The target was a four-helix bundle protein from Bacteroidota, possibly one domain of a longer chain. Its site was a mostly helical surface where many acidic side chains surrounded a few hydrophobic ones.

Target sequence: MAKIEKFEDLEIWNKSREICIDIETFFETTNLGKRFSMKDQMDRSSGSIMDNIAEGFERNGNREFVNFLSFSKGSCGELKSQLYRALDKNLISQSEFDNLSVKIELVKNKIGAFMKYLNSTEIKGLKFNNKQ

Starting nanobody (VHH): EVQVVESGGGLVQPGGSLRLSCAASGFTSDTRIYAMGWYRQAPGNQHERVAIISLFQSANYPDSVKGRFTISRDNAKNTGYLQMNSLKSEDTAVYYCATRAYARHHPPEQYWGQGTQVTVSS

Here is the predicted structure of the unmutated complex.
């Protein structure tokens, strides 16, 4: 079984990083990049998914980690809502929406499953401990 | 070793067409090639991006080539293409393919080919 010693070892962090890179690429390959307010909002929402996972991991205790993971999960919903707004404004295509939406939903579900795991544990597991 | 190799350049008359190919190889299996682009540089000029395409086939072009150039990619082959139609003498340049890739423990990087010459001359 692979050890989880740092937040870079978490699948949910790595998959959120993938989403952030895809969003940045959208700014270059679609008309979304010309809509500065939406670009700024989507940059913040995608970054929040990734960053709240890392911050929650660095804090000691499963309860605190779950709280930050809930913020990451919320940011997944926010980003998907922003994708709907981009689609409705014809800034991205249906295919572009579908492709990224599937990835966001997968990450959201994995965050949720991880939160359920942490909530069922009264003692912080060794594979999720942060060395301080 | 990562290699990015362009092909398909050459001499063509104004109004003609060329199709450039870009083959990317040597990446590890955990590497994601998330974008490919074509750039050009004529003597005395700065680099100009003429096309970019995402993993999702979303593409963008500057006004100077929009409607004349079409980028495409085959994700299964890690190969990109630039179809250049209605070529003008202004399109004469060395054309470079660039691939953008990352892996789990590596930051995003852009990998460049050596370039292929395109000359539009009557």
């Amino acid at each position: 079984m692979a050890k989880i010693e740092k937040f870079e070892d978490l699948e949910i962090w790595n998959k959120s990083r993938e989403i952030c890179i895809d969003i940045e690429t959208f700014f270059e390959t679609t008309n979304l990049g010309k809509r500065f307010s939406m670009k700024d909002q989507m940059d913040r929402s995608s970054g929040s998914i990734m960053d709240n996972i890392a911050e929650g991991f660095e804090r000691n205790g499963n309860r605190e980690f779950v709280n930050f993971l809930s913020f990451s999960k919320g940011s997944c919903g926010e980003l998907k809502s922003q994708l709907y707004r981009a689609l409705d404004k014809n800034l991205i295509s249906q295919s572009e929406f579908d492709n990224l939406s599937v990835k966001i939903e997968l990450v959201k579900n994995k965050i949720g499953a991880f939160m359920k795991y942490l909530n069922s544990t009264e003692i912080k597991g060794l594979k999720f401990n942060n060395k301080q | 070793e990562v290699q990015v190799v362009e092909s398909g350049g050459g001499l063509v008359q104004p109004g003609g067409s060329l199709r450039l190919s870009c083959a990317a190889s040597g990446f590890t299996s955990d590497t994601r090639i998330y974008a490919m682009g074509w750039y050009r540089q004529a003597p005395g000029n700065q680099h100009e991006r003429v096309a970019i395409i995402s993993l999702f086939q979303s593409a963008n072009y500057p006004d100077s080539v929009k409607g004349r150039f079409t980028i495409s990619r085959d994700n299964a082959k890690n190969t990109g293409y630039l179809q250049m139609n209605s070529l003008k003498s202004e399109d004469t340049a060395v054309y470079y393919c660039a691939t953008r890739a990352y892996a789990r423990h590596h930051p995003p990087e852009q990998y460049w080919g050596q370039g292929t010459q395109v000359t539009v001359s009557s």

Numbering ran sequentially along each chain, not by an antibody scheme. The binder's CDR1 faced target E18, I21 and D22, CDR2 lay against F26, T29 and E96, and CDR3 reached N14, R17 and I21. All structures and outcomes were computed, with each variant judged by a predicted interface score rather than by experiment. Replacements were made in the template, meaning the best binder so far.

The first variant replaced S with L at position 54 in CDR2, where serine had grazed target T25 and T29. Computed binding was essentially unchanged, and the template stayed. Leucine rested against target T25 and F26, but binder I52 and F56 each lost a contact, perhaps cancelling the gain.

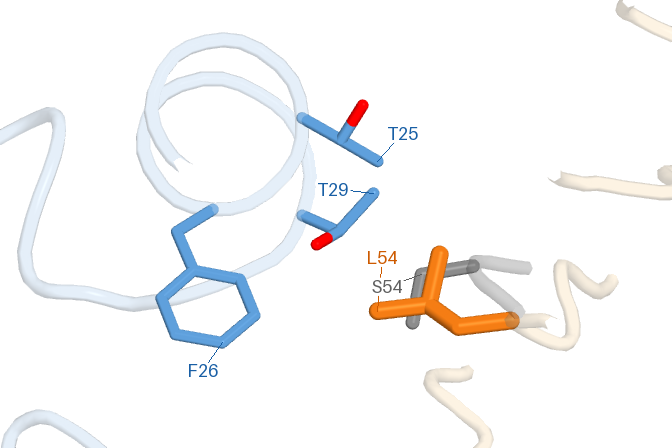
S to L at position 54, with the old side chain gray, the new one orange, and target T25, F26 and T29 blue. Only one of the repeated predictions is pictured each time, with dashes for its possible hydrogen bonds; the text follows the consensus of the predictions, so the two can differ.

In CDR1, R to Y at position 32 came with Y to P at position 34. The arginine had formed salt bridges with target E18 and D22, close to the like-charged K103, and the tyrosine had touched I21. This variant was superior by the score and became the template. Y32 lay against target E18, I21 and D22 and hydrogen-bonded to D22 and K103, while P34 still met I21. A neutral hydroxyl may have suited the mixed charges, though the pairing left the credit unassigned.

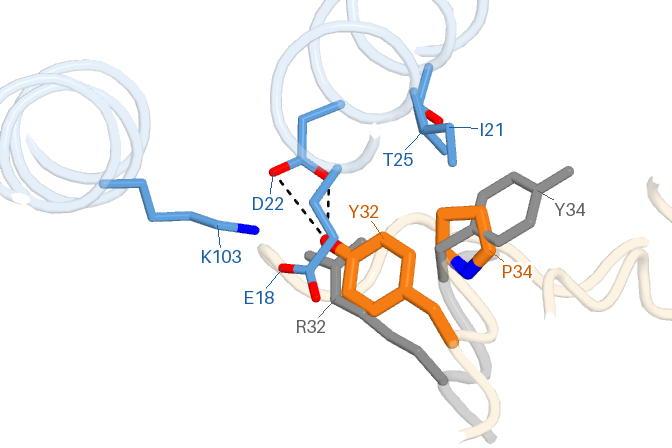
R to Y at position 32 and Y to P at position 34, with target E18, I21, D22 and K103.

Next came Y to D at position 102, a CDR3 residue that had leaned on target I21. Computed binding went down sharply. Aspartate found no lasting partner, and binder Y32 also lost I21. In this setting, a short acid probably covered that hydrophobic spot poorly.

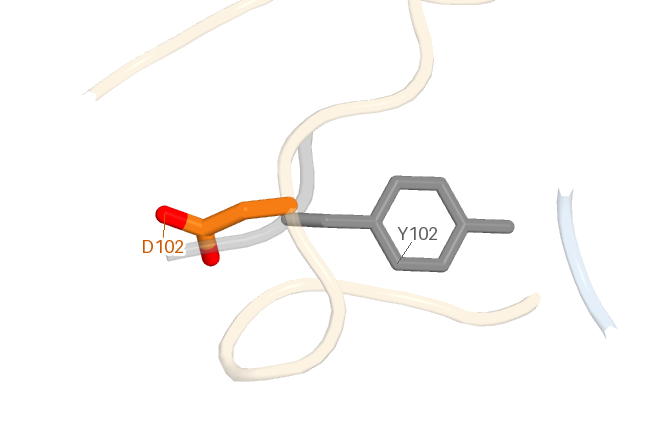
Y to D at position 102, with the old binder overlaid on the new pose.

Y to R at position 32 was then combined with Y to D at position 102. Both tyrosines had touched target I21, and Y32 had also bonded to D22 and K103. The score was about level, and the template was kept. R32 formed salt bridges with target E18 and D22, and D102 stayed against I21. The aspartate's cost evidently depended on its company.

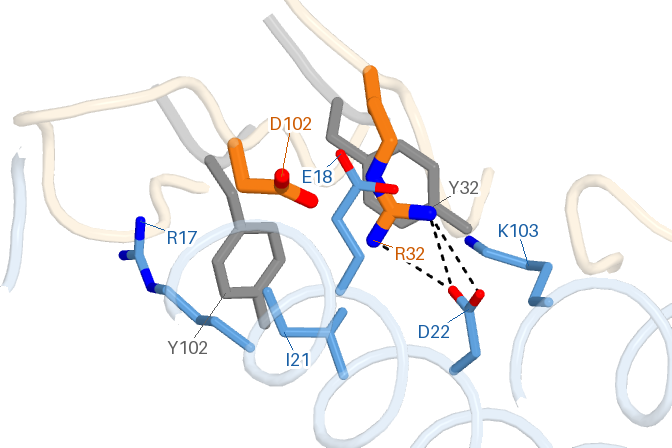
Y to R at position 32 and Y to D at position 102, with target E18, I21 and D22.

Another variant paired P to Y at position 34 with Y to D at position 102, both at contacts with target I21. It was far inferior by the score. No reliable pose emerged, so contacts could not explain the loss.

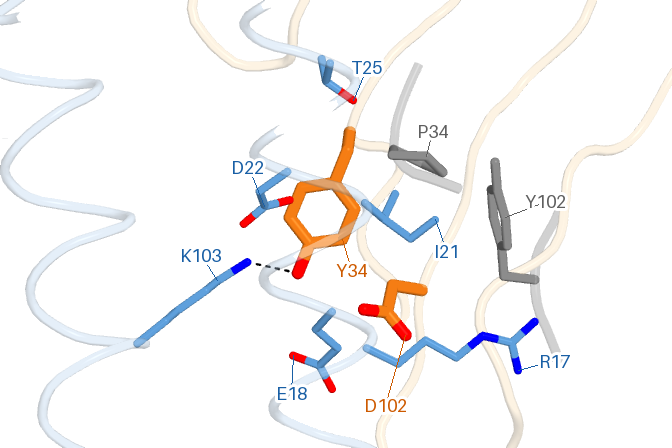
P to Y at position 34 and Y to D at position 102, near target R17, I21 and T25.

Y to R at position 32 was also made alone, removing the ring that had spanned target E18, I21 and D22. Computed binding went down steeply. Arginine bridged only to E18 and sat near the positive K103, which suggested a poorer fit than tyrosine's. Thus R32 and D102 were each costly alone but tolerated together, possibly because their charges offset each other.

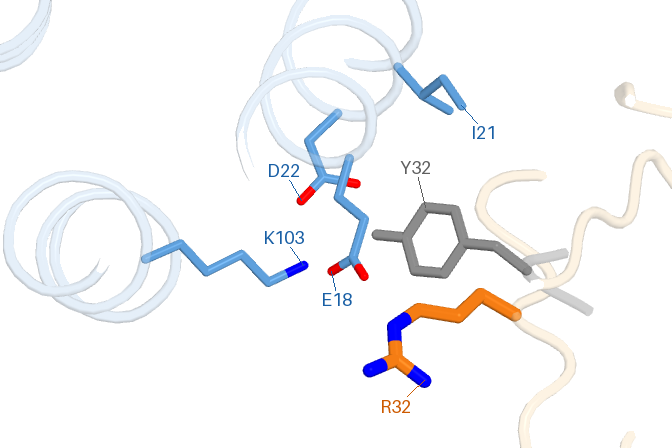
Y to R at position 32, with target E18, I21, D22 and K103.

Within CDR3, Y to D at position 102 was joined by P to I at position 108. The tyrosine had contacted target I21, and the proline had brushed R17. The result was far inferior by the score. Both new residues reached I21, and D102 formed a salt bridge with R17, but binder A103 and R104 lost their links to target R17, E11 and N14. The loop had probably shifted.

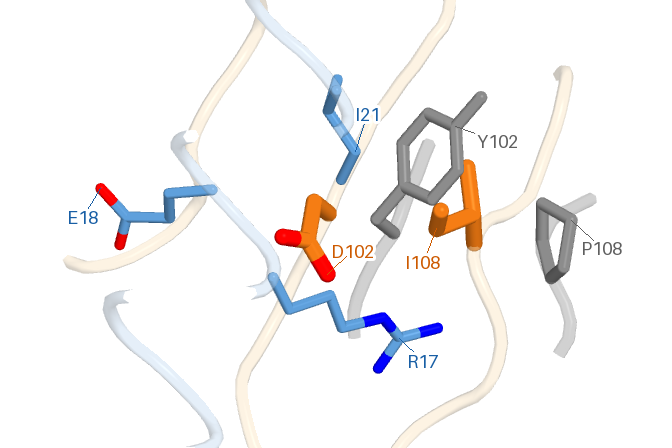
Y to D at position 102 and P to I at position 108, with target R17, E18 and I21.

Y to D at position 32 accompanied S to E at position 54. The tyrosine had bonded to target D22 and K103, while the serine had skimmed T25 and T29. Computed binding went far down, and the pose was uncertain. Repulsion from the acidic site was plausible, though neither replacement could be singled out.

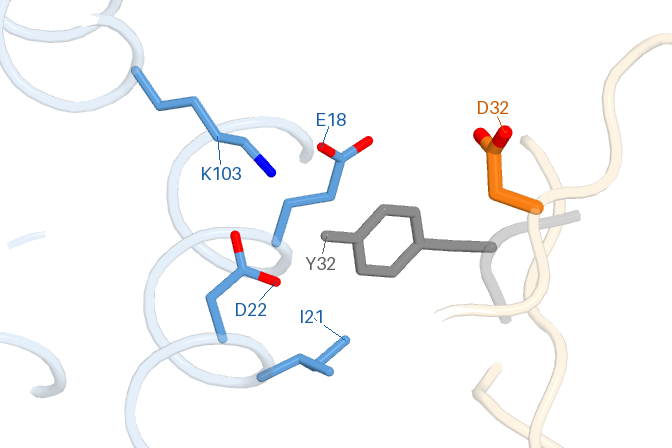
Y to D at position 32, overlaid on the template's pose beside target E18, D22 and K103.

A to L at position 35 and A to S at position 59 altered residues in faint contact with target T25 and T29, respectively. By the score, the pair was much inferior. Without a dependable pose, the cause remained open.

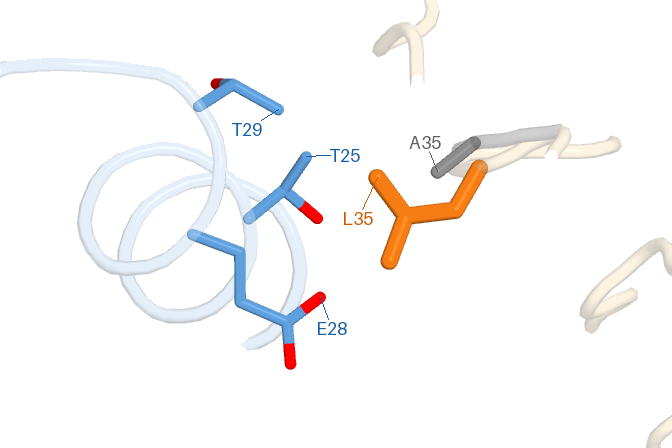
A to L at position 35, overlaid on the template's pose near target T25, E28 and T29.

R to Y at position 104 replaced a side chain that had paired with target E11 and rested on N14. Computed binding held about steady, leaving the template in place. Tyrosine kept the N14 contact, and binder R100 gained a salt bridge to target E28, so the E11 bridge appeared replaceable.

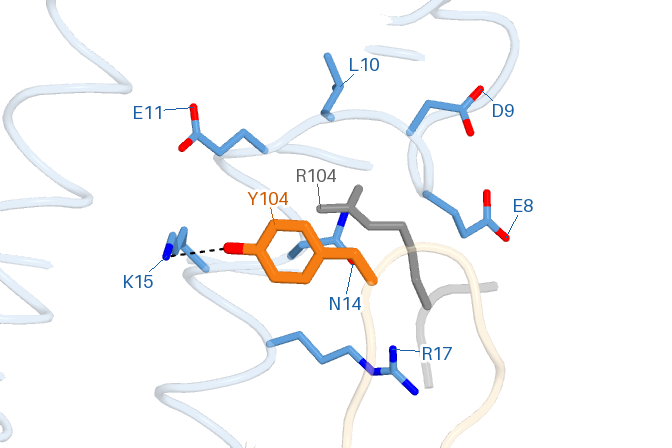
R to Y at position 104, with target E11, N14 and R17.

The following variant made S to Y at position 58, where serine had hydrogen-bonded to target E96. It proved inferior by the score. Tyrosine lay against E96 without that bond, and binder F56 lost target D22 and F26. The larger ring may have displaced CDR2.

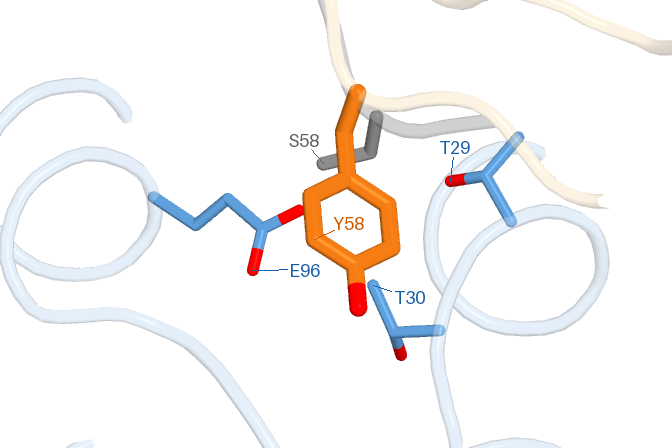
S to Y at position 58, with target T29, T30 and E96.

P to I at position 34 changed a contact with target I21. Computed binding went down heavily, with no trustworthy pose. Since isoleucine is also nonpolar, proline's restraint on the backbone may have been what mattered in this template.

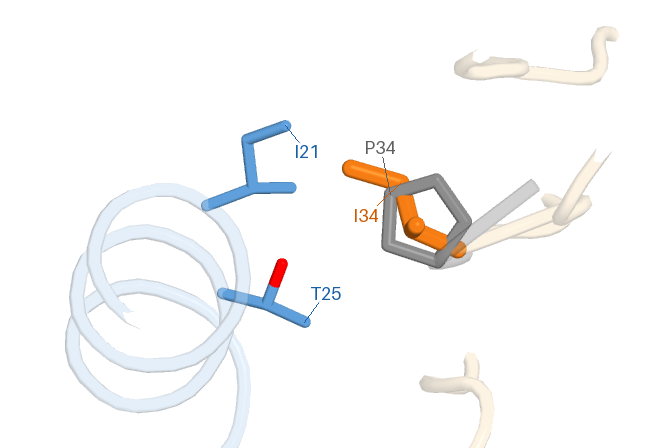
P to I at position 34, overlaid on the template's pose near target I21 and T25.

With Y to L at position 32, the residue bonded to target D22 and K103 was varied again. This variant was far inferior by the score and could not be placed with confidence. Leucine's inability to make side-chain hydrogen bonds was a likely reason.

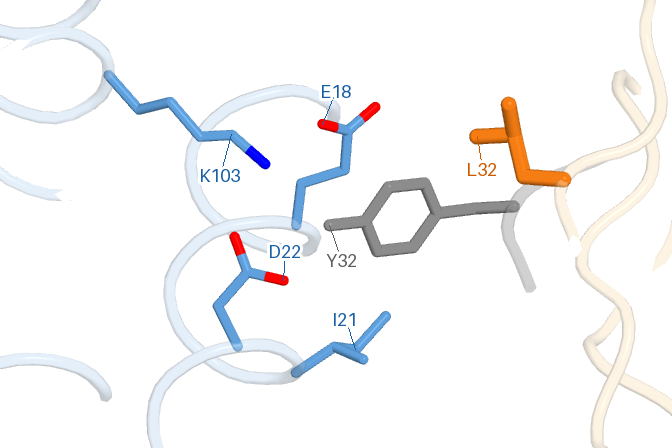
Y to L at position 32, overlaid on the template's pose near target E18, I21, D22 and K103.

A to L at position 35 was then tested alone, at the alanine that just reached target T25. Computed binding went down greatly, and no pose was convincing. Leucine was therefore sufficient for a large loss, perhaps by crowding the base of CDR1.

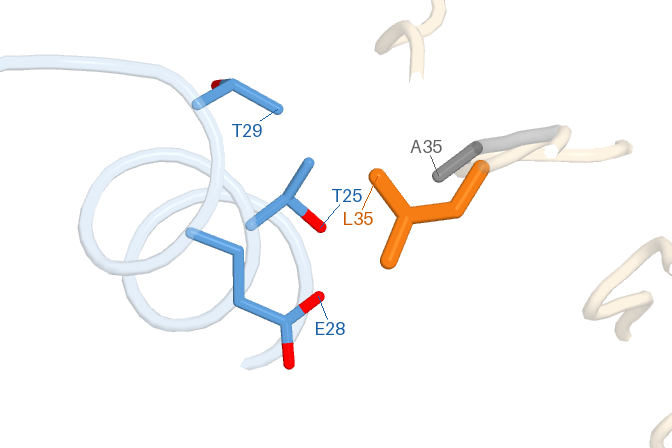
A to L at position 35, laid onto the template's pose beside target T25, E28 and T29.

A to R at position 103 changed a residue whose backbone had hydrogen-bonded to target R17. Computed binding went up, and R103 entered the template. The backbone bond persisted, while binder S58 gained contact with target T29 and binder R100 bridged to E28. The new side chain had no direct partner, so it may have helped through longer-range attraction to the acidic surface.

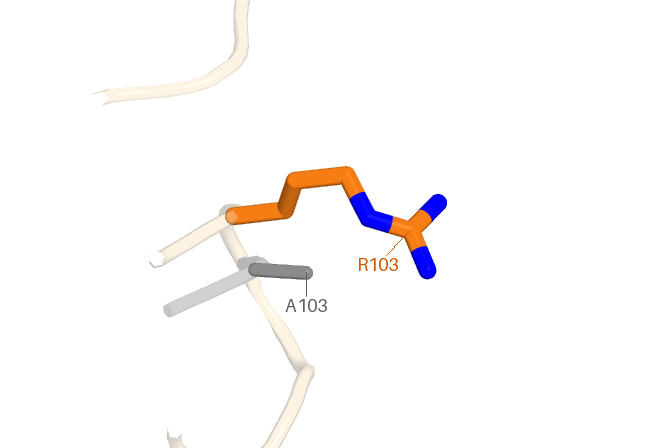
A to R at position 103 of the binder.

In CDR2, S to A at position 54 came with S to T at position 58. Both serines had touched target T29, and S58 had bonded to E96. The variant was inferior by the score. Those interactions survived and T58 added packing against E96, so the contacts did not explain the decline.

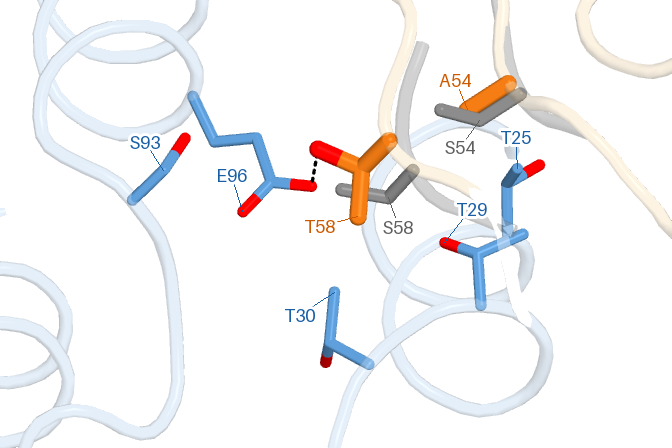
S to A at position 54 and S to T at position 58, with target T25, T29 and E96.

H to G at position 105 removed a side chain that had lain against target E8 and D9. Superior by the score, this variant became the template. The glycine backbone hydrogen-bonded to target N14, probably because added flexibility let the loop settle closer.

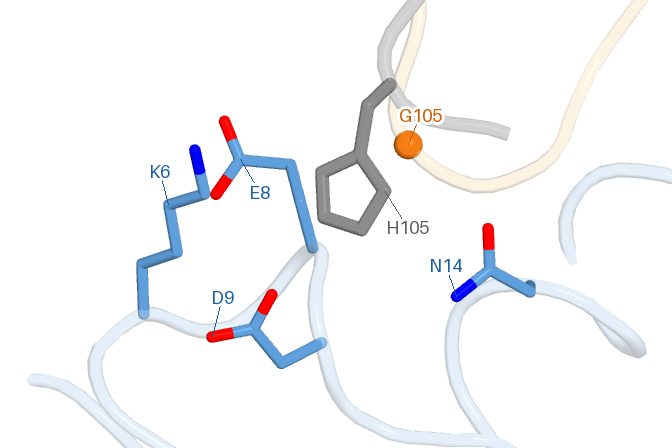
H to G at position 105, with target E8, D9 and N14.

I to A at position 52 was combined with S to H at position 58. Isoleucine had covered target E28 and T29, while serine had met T29 and E96. Computed binding went down markedly. Histidine kept the E96 hydrogen bond and reached T30, but A52 made no stable contact and binder S54 lost T29. Lost packing or added bulk could have been responsible.

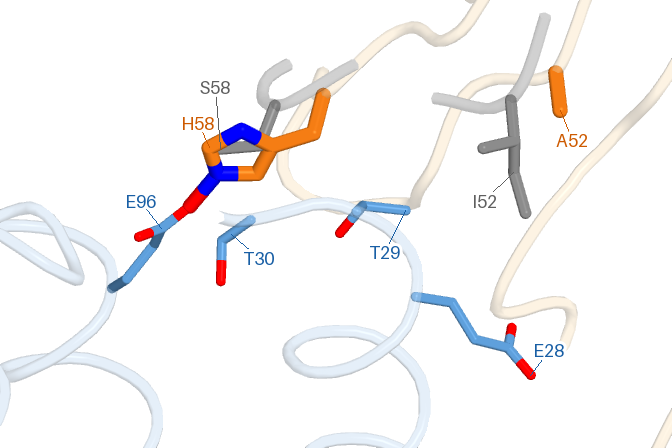
I to A at position 52 and S to H at position 58, with target E28, T29, T30 and E96.

The best design carried Y32, P34, R103 and G105. It was far superior to the start by the score, with a confidently predicted interface.

Final sequence: EVQVVESGGGLVQPGGSLRLSCAASGFTSDTYIPAMGWYRQAPGNQHERVAIISLFQSANYPDSVKGRFTISRDNAKNTGYLQMNSLKSEDTAVYYCATRAYRRGHPPEQYWGQGTQVTVSS

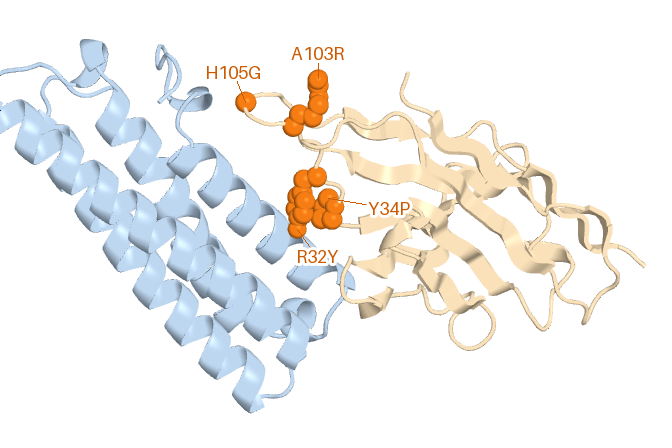
The final complex, with the target pale blue, the binder pale orange and the side chains that differ from the start as orange spheres.

Overall, the predictions favored a binder that covered target I21 with Y32, P34 and Y102, with the tyrosine at position 32 also bonding to target D22 and K103. In CDR2, they favored a small hydroxyl at position 58 facing target E96, alongside hydrophobic I52 on E28 and T29. Binder F56 lay on target F26 but was never varied. In CDR3, they favored arginine at position 103 and glycine at 105, with backbone bonds to target R17 and N14.

Binder positions 54 and 104 allowed some latitude. The predictions disfavored leucine at 32 or 35, isoleucine at 34 and a bulky ring at 58. They also disfavored added acids, except where R32 accompanied D102.